# Sequence changes in a minibinder against outer envelope protein 80

The target is the POTRA domain of chloroplastic outer envelope protein 80 from Arabidopsis thaliana.

Target sequence: AEVNNISIRFLDRKTGEPTKGKTSPETILRQLTTKKGQVYSMLQGKRDVDTVLAMGIMEDVSIIPQPAGDSGKVDLIMNCVER

Starting binder sequence: MSLAEELAEQYREYFRKAARKGKRYYMTIAYDFARAAKSFGTKEPGFPKDLEDIERQFEEAARQ

Folding the sequences together gives this model.
């Protein structure tokens, strides 16, 4: 499936609820090899997770694909839990 | 393995992490994977319906 959109979501380390975050989303997005318009690959996604973890400022990172409506594409949400 | 099946496996991994380590954000992430797996057509039973449901499932698993 083709990637339609990539977004960053921060989760509060203590509550697990969405939060504003301290890291600029652009700083995180800059690290990713997965791009809008590419075929989504779980392997490439796992590499991107590892890259963001290597920044040293996250407790946990994950990528959640979701259907992009009826387009046949996927939206990617990167969950970031900051230290 | 299909995308739905891979997402279901991610759900189970994060559910186990939540049970082992007690961090609430693991439950939020597990629920996200469960929702995604359902959206891509998984038919596996026992997936949570909402965040309250996954909290209840976590408590049940911790007691067993």
């Amino acid at each position: 499936a083709e990637v339609n959109n990539i977004s960053i979501r921060f989760l509060d380390r203590k509550t697990g609820e969405p939060t504003k975050g301290k890291t600029s989303p652009e700083t995180i997005l800059r690290q990713l090899t997965t791009k809008k318009g590419q075929v989504y690959s779980m392997l490439q996604g796992k590499r991107d997770v590892d890259t963001v973890l290597a920044m040293g400022i996250m407790e946990d990172v994950s990528i959640i694909p979701q259907p992009a409506g009826d387009s046949g594409k996927v939206d990617l949400i990167m969950n970031c839990v900051e230290r | 393995m299909s995308l739905a099946e891979e997402l279901a496996e991610q759900y189970r991994e994060y559910f186990r992490k939540a049970a082992r380590k007690g961090k609430r954000y693991y439950m939020t992430i597990a629920y996200d994977f469960a929702r995604a797996a359902k959206s891509f057509g998984t038919k596996e039973p026992g997936f949570p319906k909402d965040l309250e449901d996954i909290e209840r499932q976590f408590e049940e698993a911790a007691r067993q």

All structures and binding outcomes here are computed rather than measured, so experiments might show something different.

1. If the binder undergoes R24L+D32A, its complex with the target is predicted to form about as readily as before. Leu24 rests against the target's Thr15, as arginine does. Ala32, also on the binder's second helix, gives up a salt bridge to the target's Arg9 and a hydrogen bond to Asn79, and only grazes Ile64 and Gln66. Those polar bonds may add little, perhaps because burying a charge costs it favorable contact with water. The starting design remains the current lead.

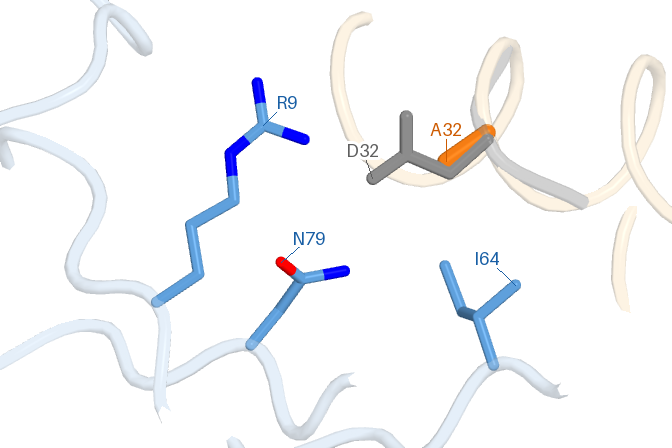
D32A beside the target's Arg9, Ile64 and Asn79, with the old side chain gray, the new one orange and target residues blue. Here and below, any dashes link polar atoms that lie close in one sampled model; the discussion ignores those that don't recur across predictions.

2. All told, the E6D+I29L mutant is predicted to bind much like the current lead. Asp6, on the first helix, keeps the target's Met42 and adds a salt bridge to Lys46. Leu29 keeps the target's Leu11 and reaches Asn79, which loses its hydrogen bond to the binder's Asp32. Even with new bonds to the target's Glu59 elsewhere, no net advantage appears, and neither change is kept.

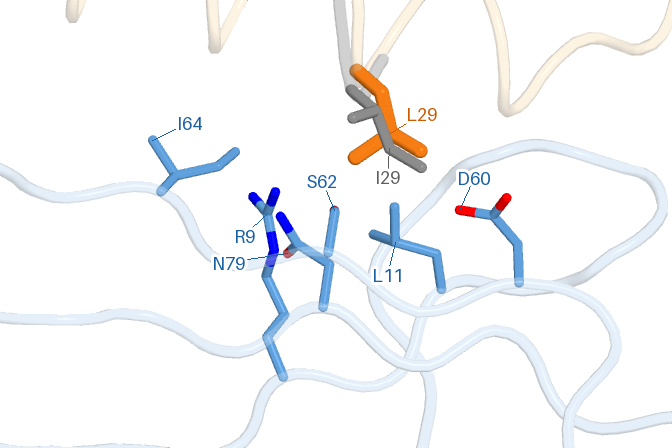
I29L with target residues including Leu11 and Asn79.

3. A note on E6F: it leaves predicted affinity essentially as is. Phenylalanine lies against the target's Met42 just as glutamate does, suggesting that this contact needs no charge and gains little from a ring. Glu6 stays.

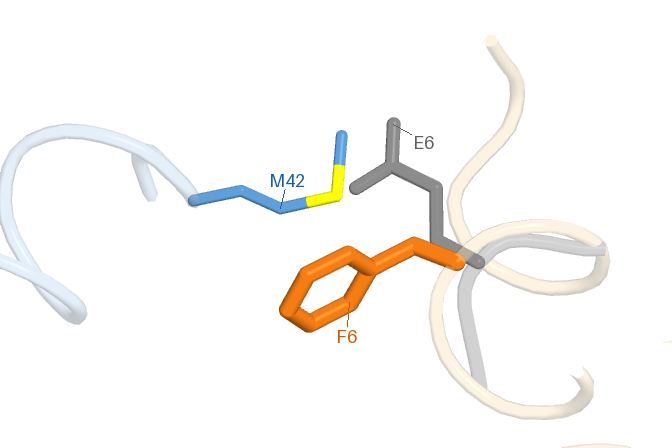
E6F next to the target's Met42.

4. E6D+L7F probably impairs binding, according to the prediction. Asp6 still meets the target's Met42 and Phe7 inherits leucine's contact with Pro65, but the binder's Tyr14 stops packing against the target's Asp60. Since Asp6 is tolerated in mutant 2, the bulkier Phe7 is the likelier cause, perhaps by nudging the first helix. Both changes are dropped.

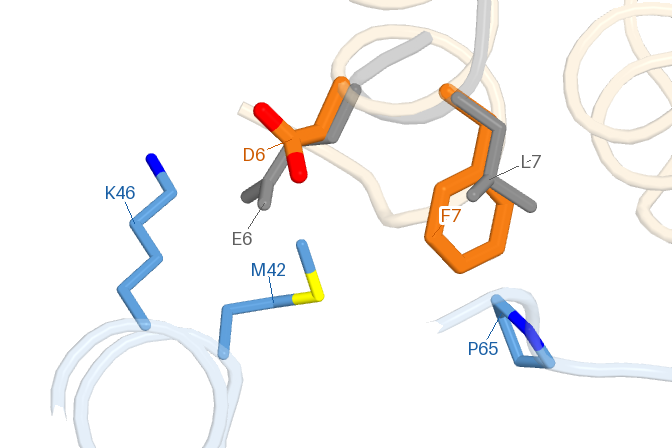
E6D+L7F with the target's Met42, Lys46 and Pro65.

5. Introduce Y25Q+S39G and what you get is a decline in predicted binding. Gln25 retains tyrosine's target partners, Arg13 and Val81, and adds a hydrogen bond to Glu59, while Gly39 nearly loses serine's contact with the target's Pro67. Removing a broad aromatic face could be responsible, as could putting flexible glycine in a helix. The current lead stands.

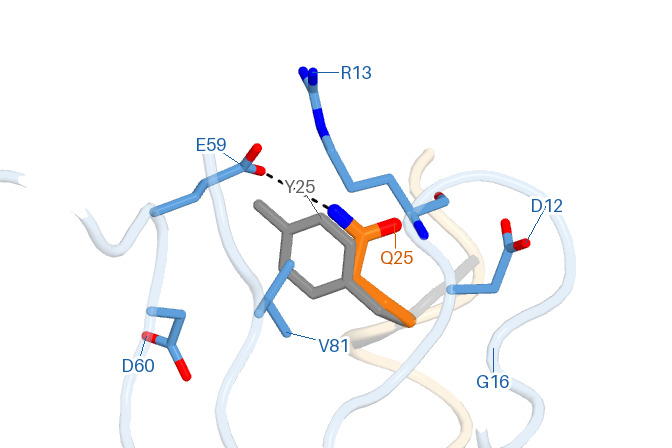
Y25Q among target residues including Arg13, Glu59 and Val81.

6. With R24V in place, the target is predicted to be engaged about as well as by the current lead. Valine preserves the contact with the target's Thr15, which apparently needs neither arginine's length nor its charge. The change is not adopted.

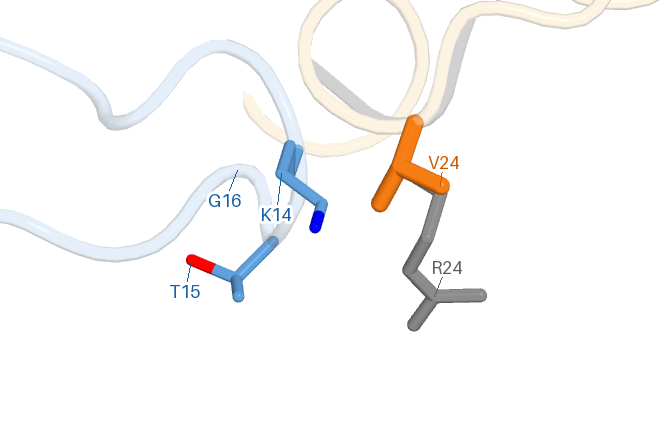
R24V beside the target's Lys14, Thr15 and Gly16.

7. If the binder takes R24L alone, the complex is expected to form about as readily, so Arg24 stays. Leucine again covers the target's Thr15. This also clarifies mutant 1, where leucine is unlikely to be masking a real penalty from D32A.

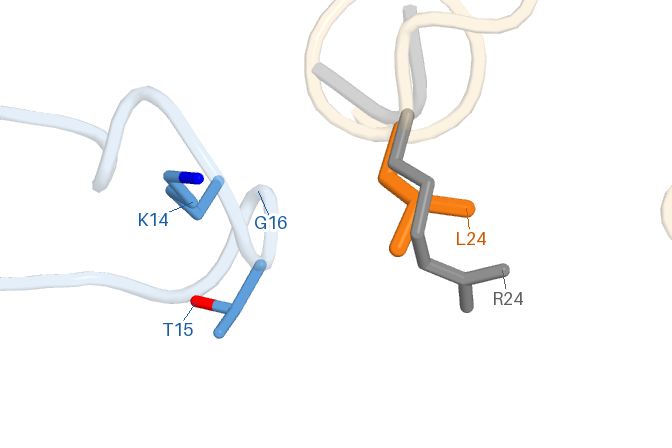
R24L beside the target's Lys14, Thr15 and Gly16.

8. All told, the L51R mutant is predicted to bind more strongly. Leu51, on the third helix, has no lasting contact with the target, whereas the long, positive arginine forms a salt bridge with Glu17 in a target loop. That pairing plausibly explains the gain, and this mutant becomes the current lead.

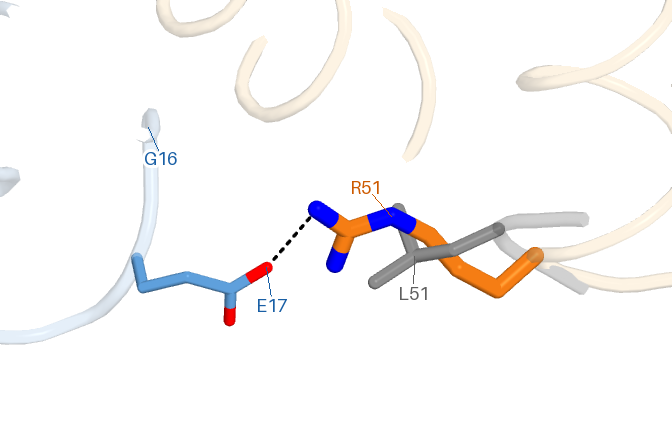
L51R with the target's Gly16 and Glu17.

9. A note on A36E+F40I: it sharply weakens predicted affinity. The binder's Phe40 nestles among the target's Pro65, Gln66, Pro67 and Val74, but isoleucine reaches only Pro67. Glu36 hydrogen-bonds to the target's Gln66, which alanine merely brushes, while the binder's Tyr14 and Asp32 lose their hydrogen bonds. Losing the ring is a plausible cause, though crowding by Glu36 may contribute. Neither change is kept.

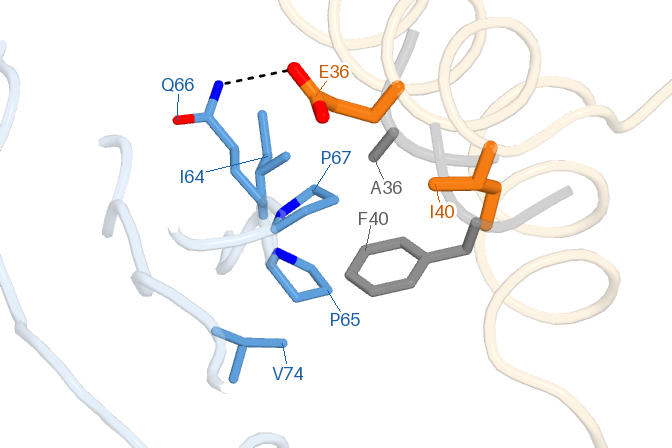
A36E+F40I with the target's Ile64, Pro65, Gln66, Pro67 and Val74.

10. D32N+F40N is expected to impair binding severely. Asn32 stays against the target's Ile64 but loses the bonds to Arg9 and Asn79, and small, polar Asn40 scarcely reaches the target's Pro67. Mutant 1 sheds the same bonds without evident cost, so suspicion falls on leaving Phe40's largely nonpolar patch uncovered. The pair is discarded.

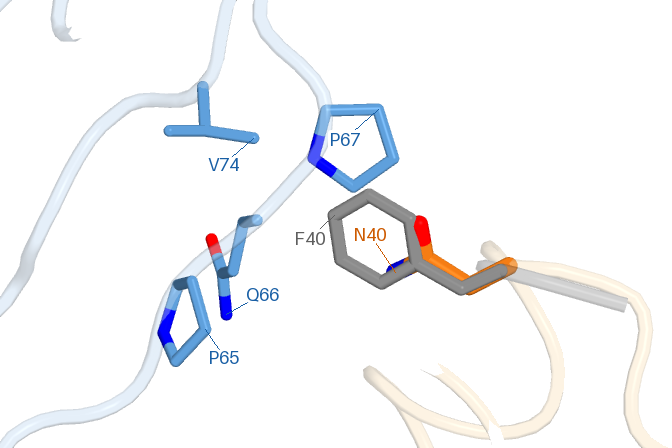
F40N with the target's Pro65, Gln66, Pro67 and Val74.

11. Introduce Y25G+D32Q and computed binding declines. Gly25 trades tyrosine's packing against the target's Arg13 and Val81 for a hydrogen bond between its backbone and that of Arg13. Gln32 keeps the target's Ile64 and Asn79 but not the Arg9 salt bridge, and the binder's Arg51 loses its bridge too. As in mutant 5, removing Tyr25 may be the cost, though neither mutant isolates it. The current lead is unchanged.

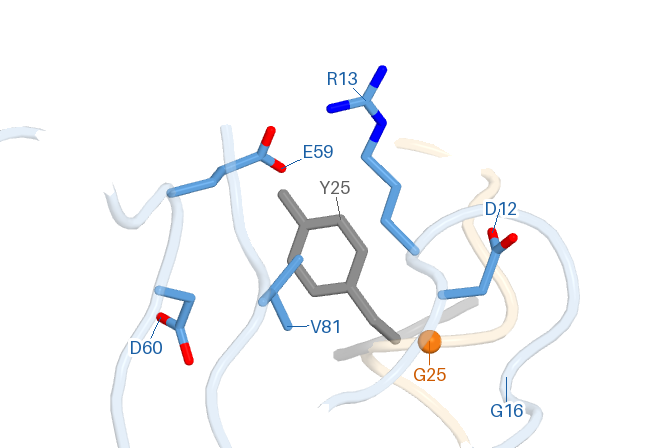
Y25G among target residues including Arg13, Glu59 and Val81.

12. With A18L+T42Y in place, the target is predicted to be engaged better than by the current lead. Neither binder position, 18 in the first helix or 42 in a loop, touches the target consistently before or after. Elsewhere, the target's Glu59 gains a salt bridge with the binder's Lys23, plus a hydrogen bond and packing with Tyr25, while the binder's Arg51 bridge disappears. The changes may act indirectly by adjusting the binder's fold. Both join L51R in the current lead.

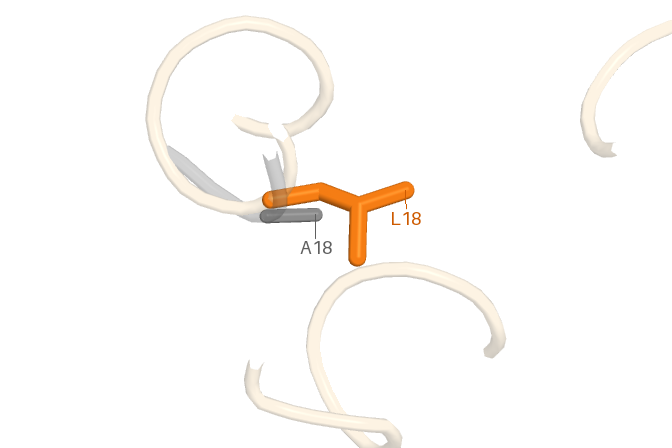
A18L, with no target residue near enough to be drawn.

13. If the binder undergoes T28N+F40L, the complex is predicted to form far less readily. Asn28 keeps threonine's hydrogen bond to the target's Gly16 backbone, but leans on Gly16 instead of Leu11. Leu40 holds none of phenylalanine's contacts steadily, suggesting that hydrophobicity alone is not enough there. Either loss could matter, and both changes are dropped.

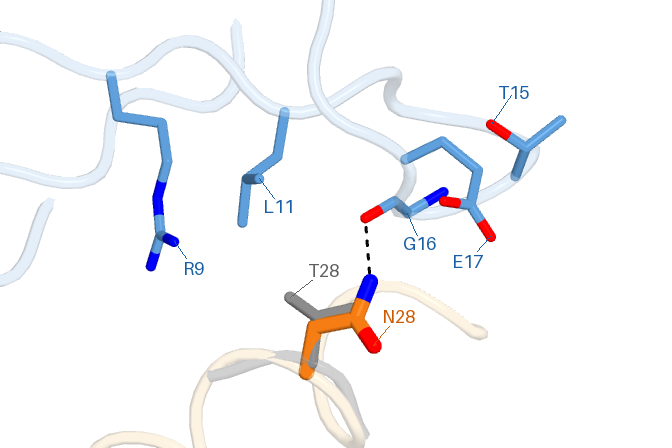
T28N with target residues including Leu11 and Gly16.

14. All told, the A19V+R24T mutant has stronger predicted binding and becomes the current lead. Thr24 sits against the target's Thr15 as arginine does, and binder position 19 makes no persistent target contact as either alanine or valine. The contacts do not explain the gain, and neither change can be credited alone.

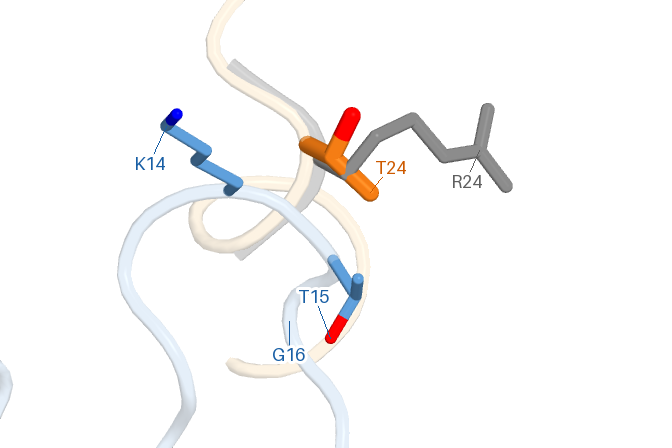
R24T beside the target's Lys14, Thr15 and Gly16.

15. A note on E6F+A36G: it weakens predicted affinity. Phe6 maintains contact with the target's Met42, while Gly36 loses alanine's light touch on the target's Ile64 and Pro65. E6F alone is neutral in the starting design, which points to glycine, perhaps because it leaves a small gap or loosens the second helix. The current lead holds.

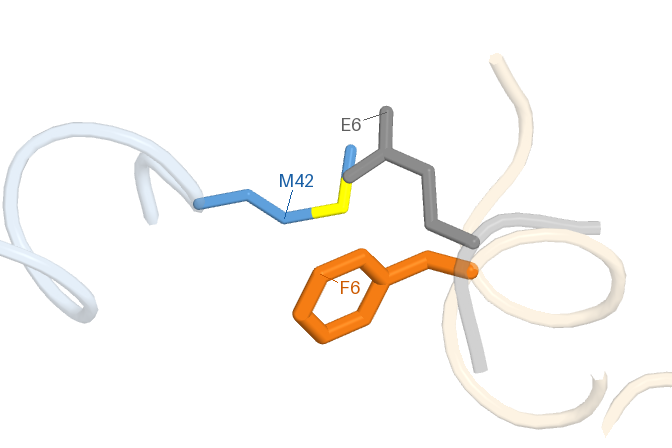
E6F next to the target's Met42.

16. T28Y+F40T probably impairs binding greatly, by the prediction. The mutant cannot be placed reliably on the target, so its contacts cannot be read. Tyrosine may be too large where Thr28 meets the target's Leu11 and Gly16, and threonine too small to replace the binder's Phe40. Neither change is kept.

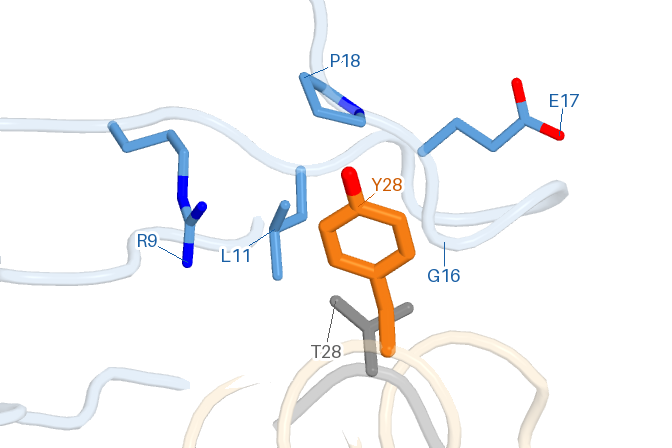
T28Y with the target's Arg9, Leu11, Gly16, Glu17 and Pro18.

The best design overall is mutant 14, which carries A18L+A19V+R24T+T42Y+L51R. Its interface is modelled with confidence, and it is predicted to bind far better than the starting design.

Final binder sequence: MSLAEELAEQYREYFRKLVRKGKTYYMTIAYDFARAAKSFGYKEPGFPKDREDIERQFEEAARQ

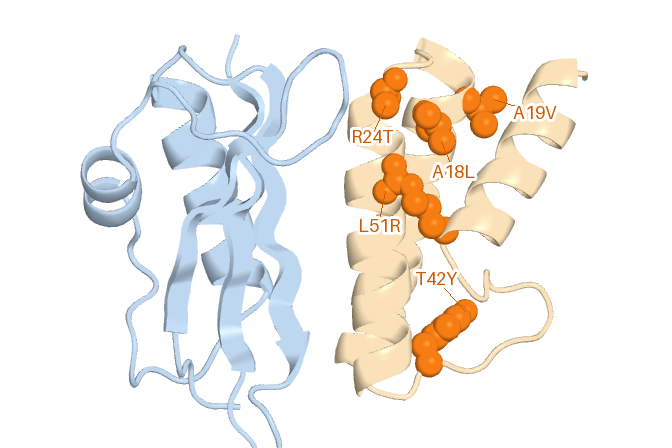
The whole final complex, with the target pale blue, the binder pale orange and side chains that differ from the start as orange spheres.

Above all, the predictions favor phenylalanine at binder position 40, covering the target's Pro65, Gln66, Pro67 and Val74. Every mutant that replaces it, whether with isoleucine, leucine, asparagine or threonine, fares far worse, although each carries a second change. With the same caveat, they favor an aromatic Tyr25 against the target's Arg13 and Val81, a compact Thr28 by the target's Leu11 and Gly16, and leucine and alanine at binder positions 7 and 36. Glycine in the second helix appears only in mutants that fare worse and seems best avoided. The binder's Tyr14 and Phe33 also lie on the target's strand, at Asp60 and at Ser62 and Ile64 respectively, but are never varied.

Binder positions 6 and 24 accept varied side chains, position 29 tolerates leucine, and position 32 can do without its salt bridge. Arginine at binder position 51 is favored when introduced, though its bridge to the target's Glu17 is absent from the final model. Extra polar bonds are thus an unreliable guide by themselves. The predictions favor keeping the aromatic packing intact, supported by the pairs A18L+T42Y and A19V+R24T, which lie mostly outside the contact surface.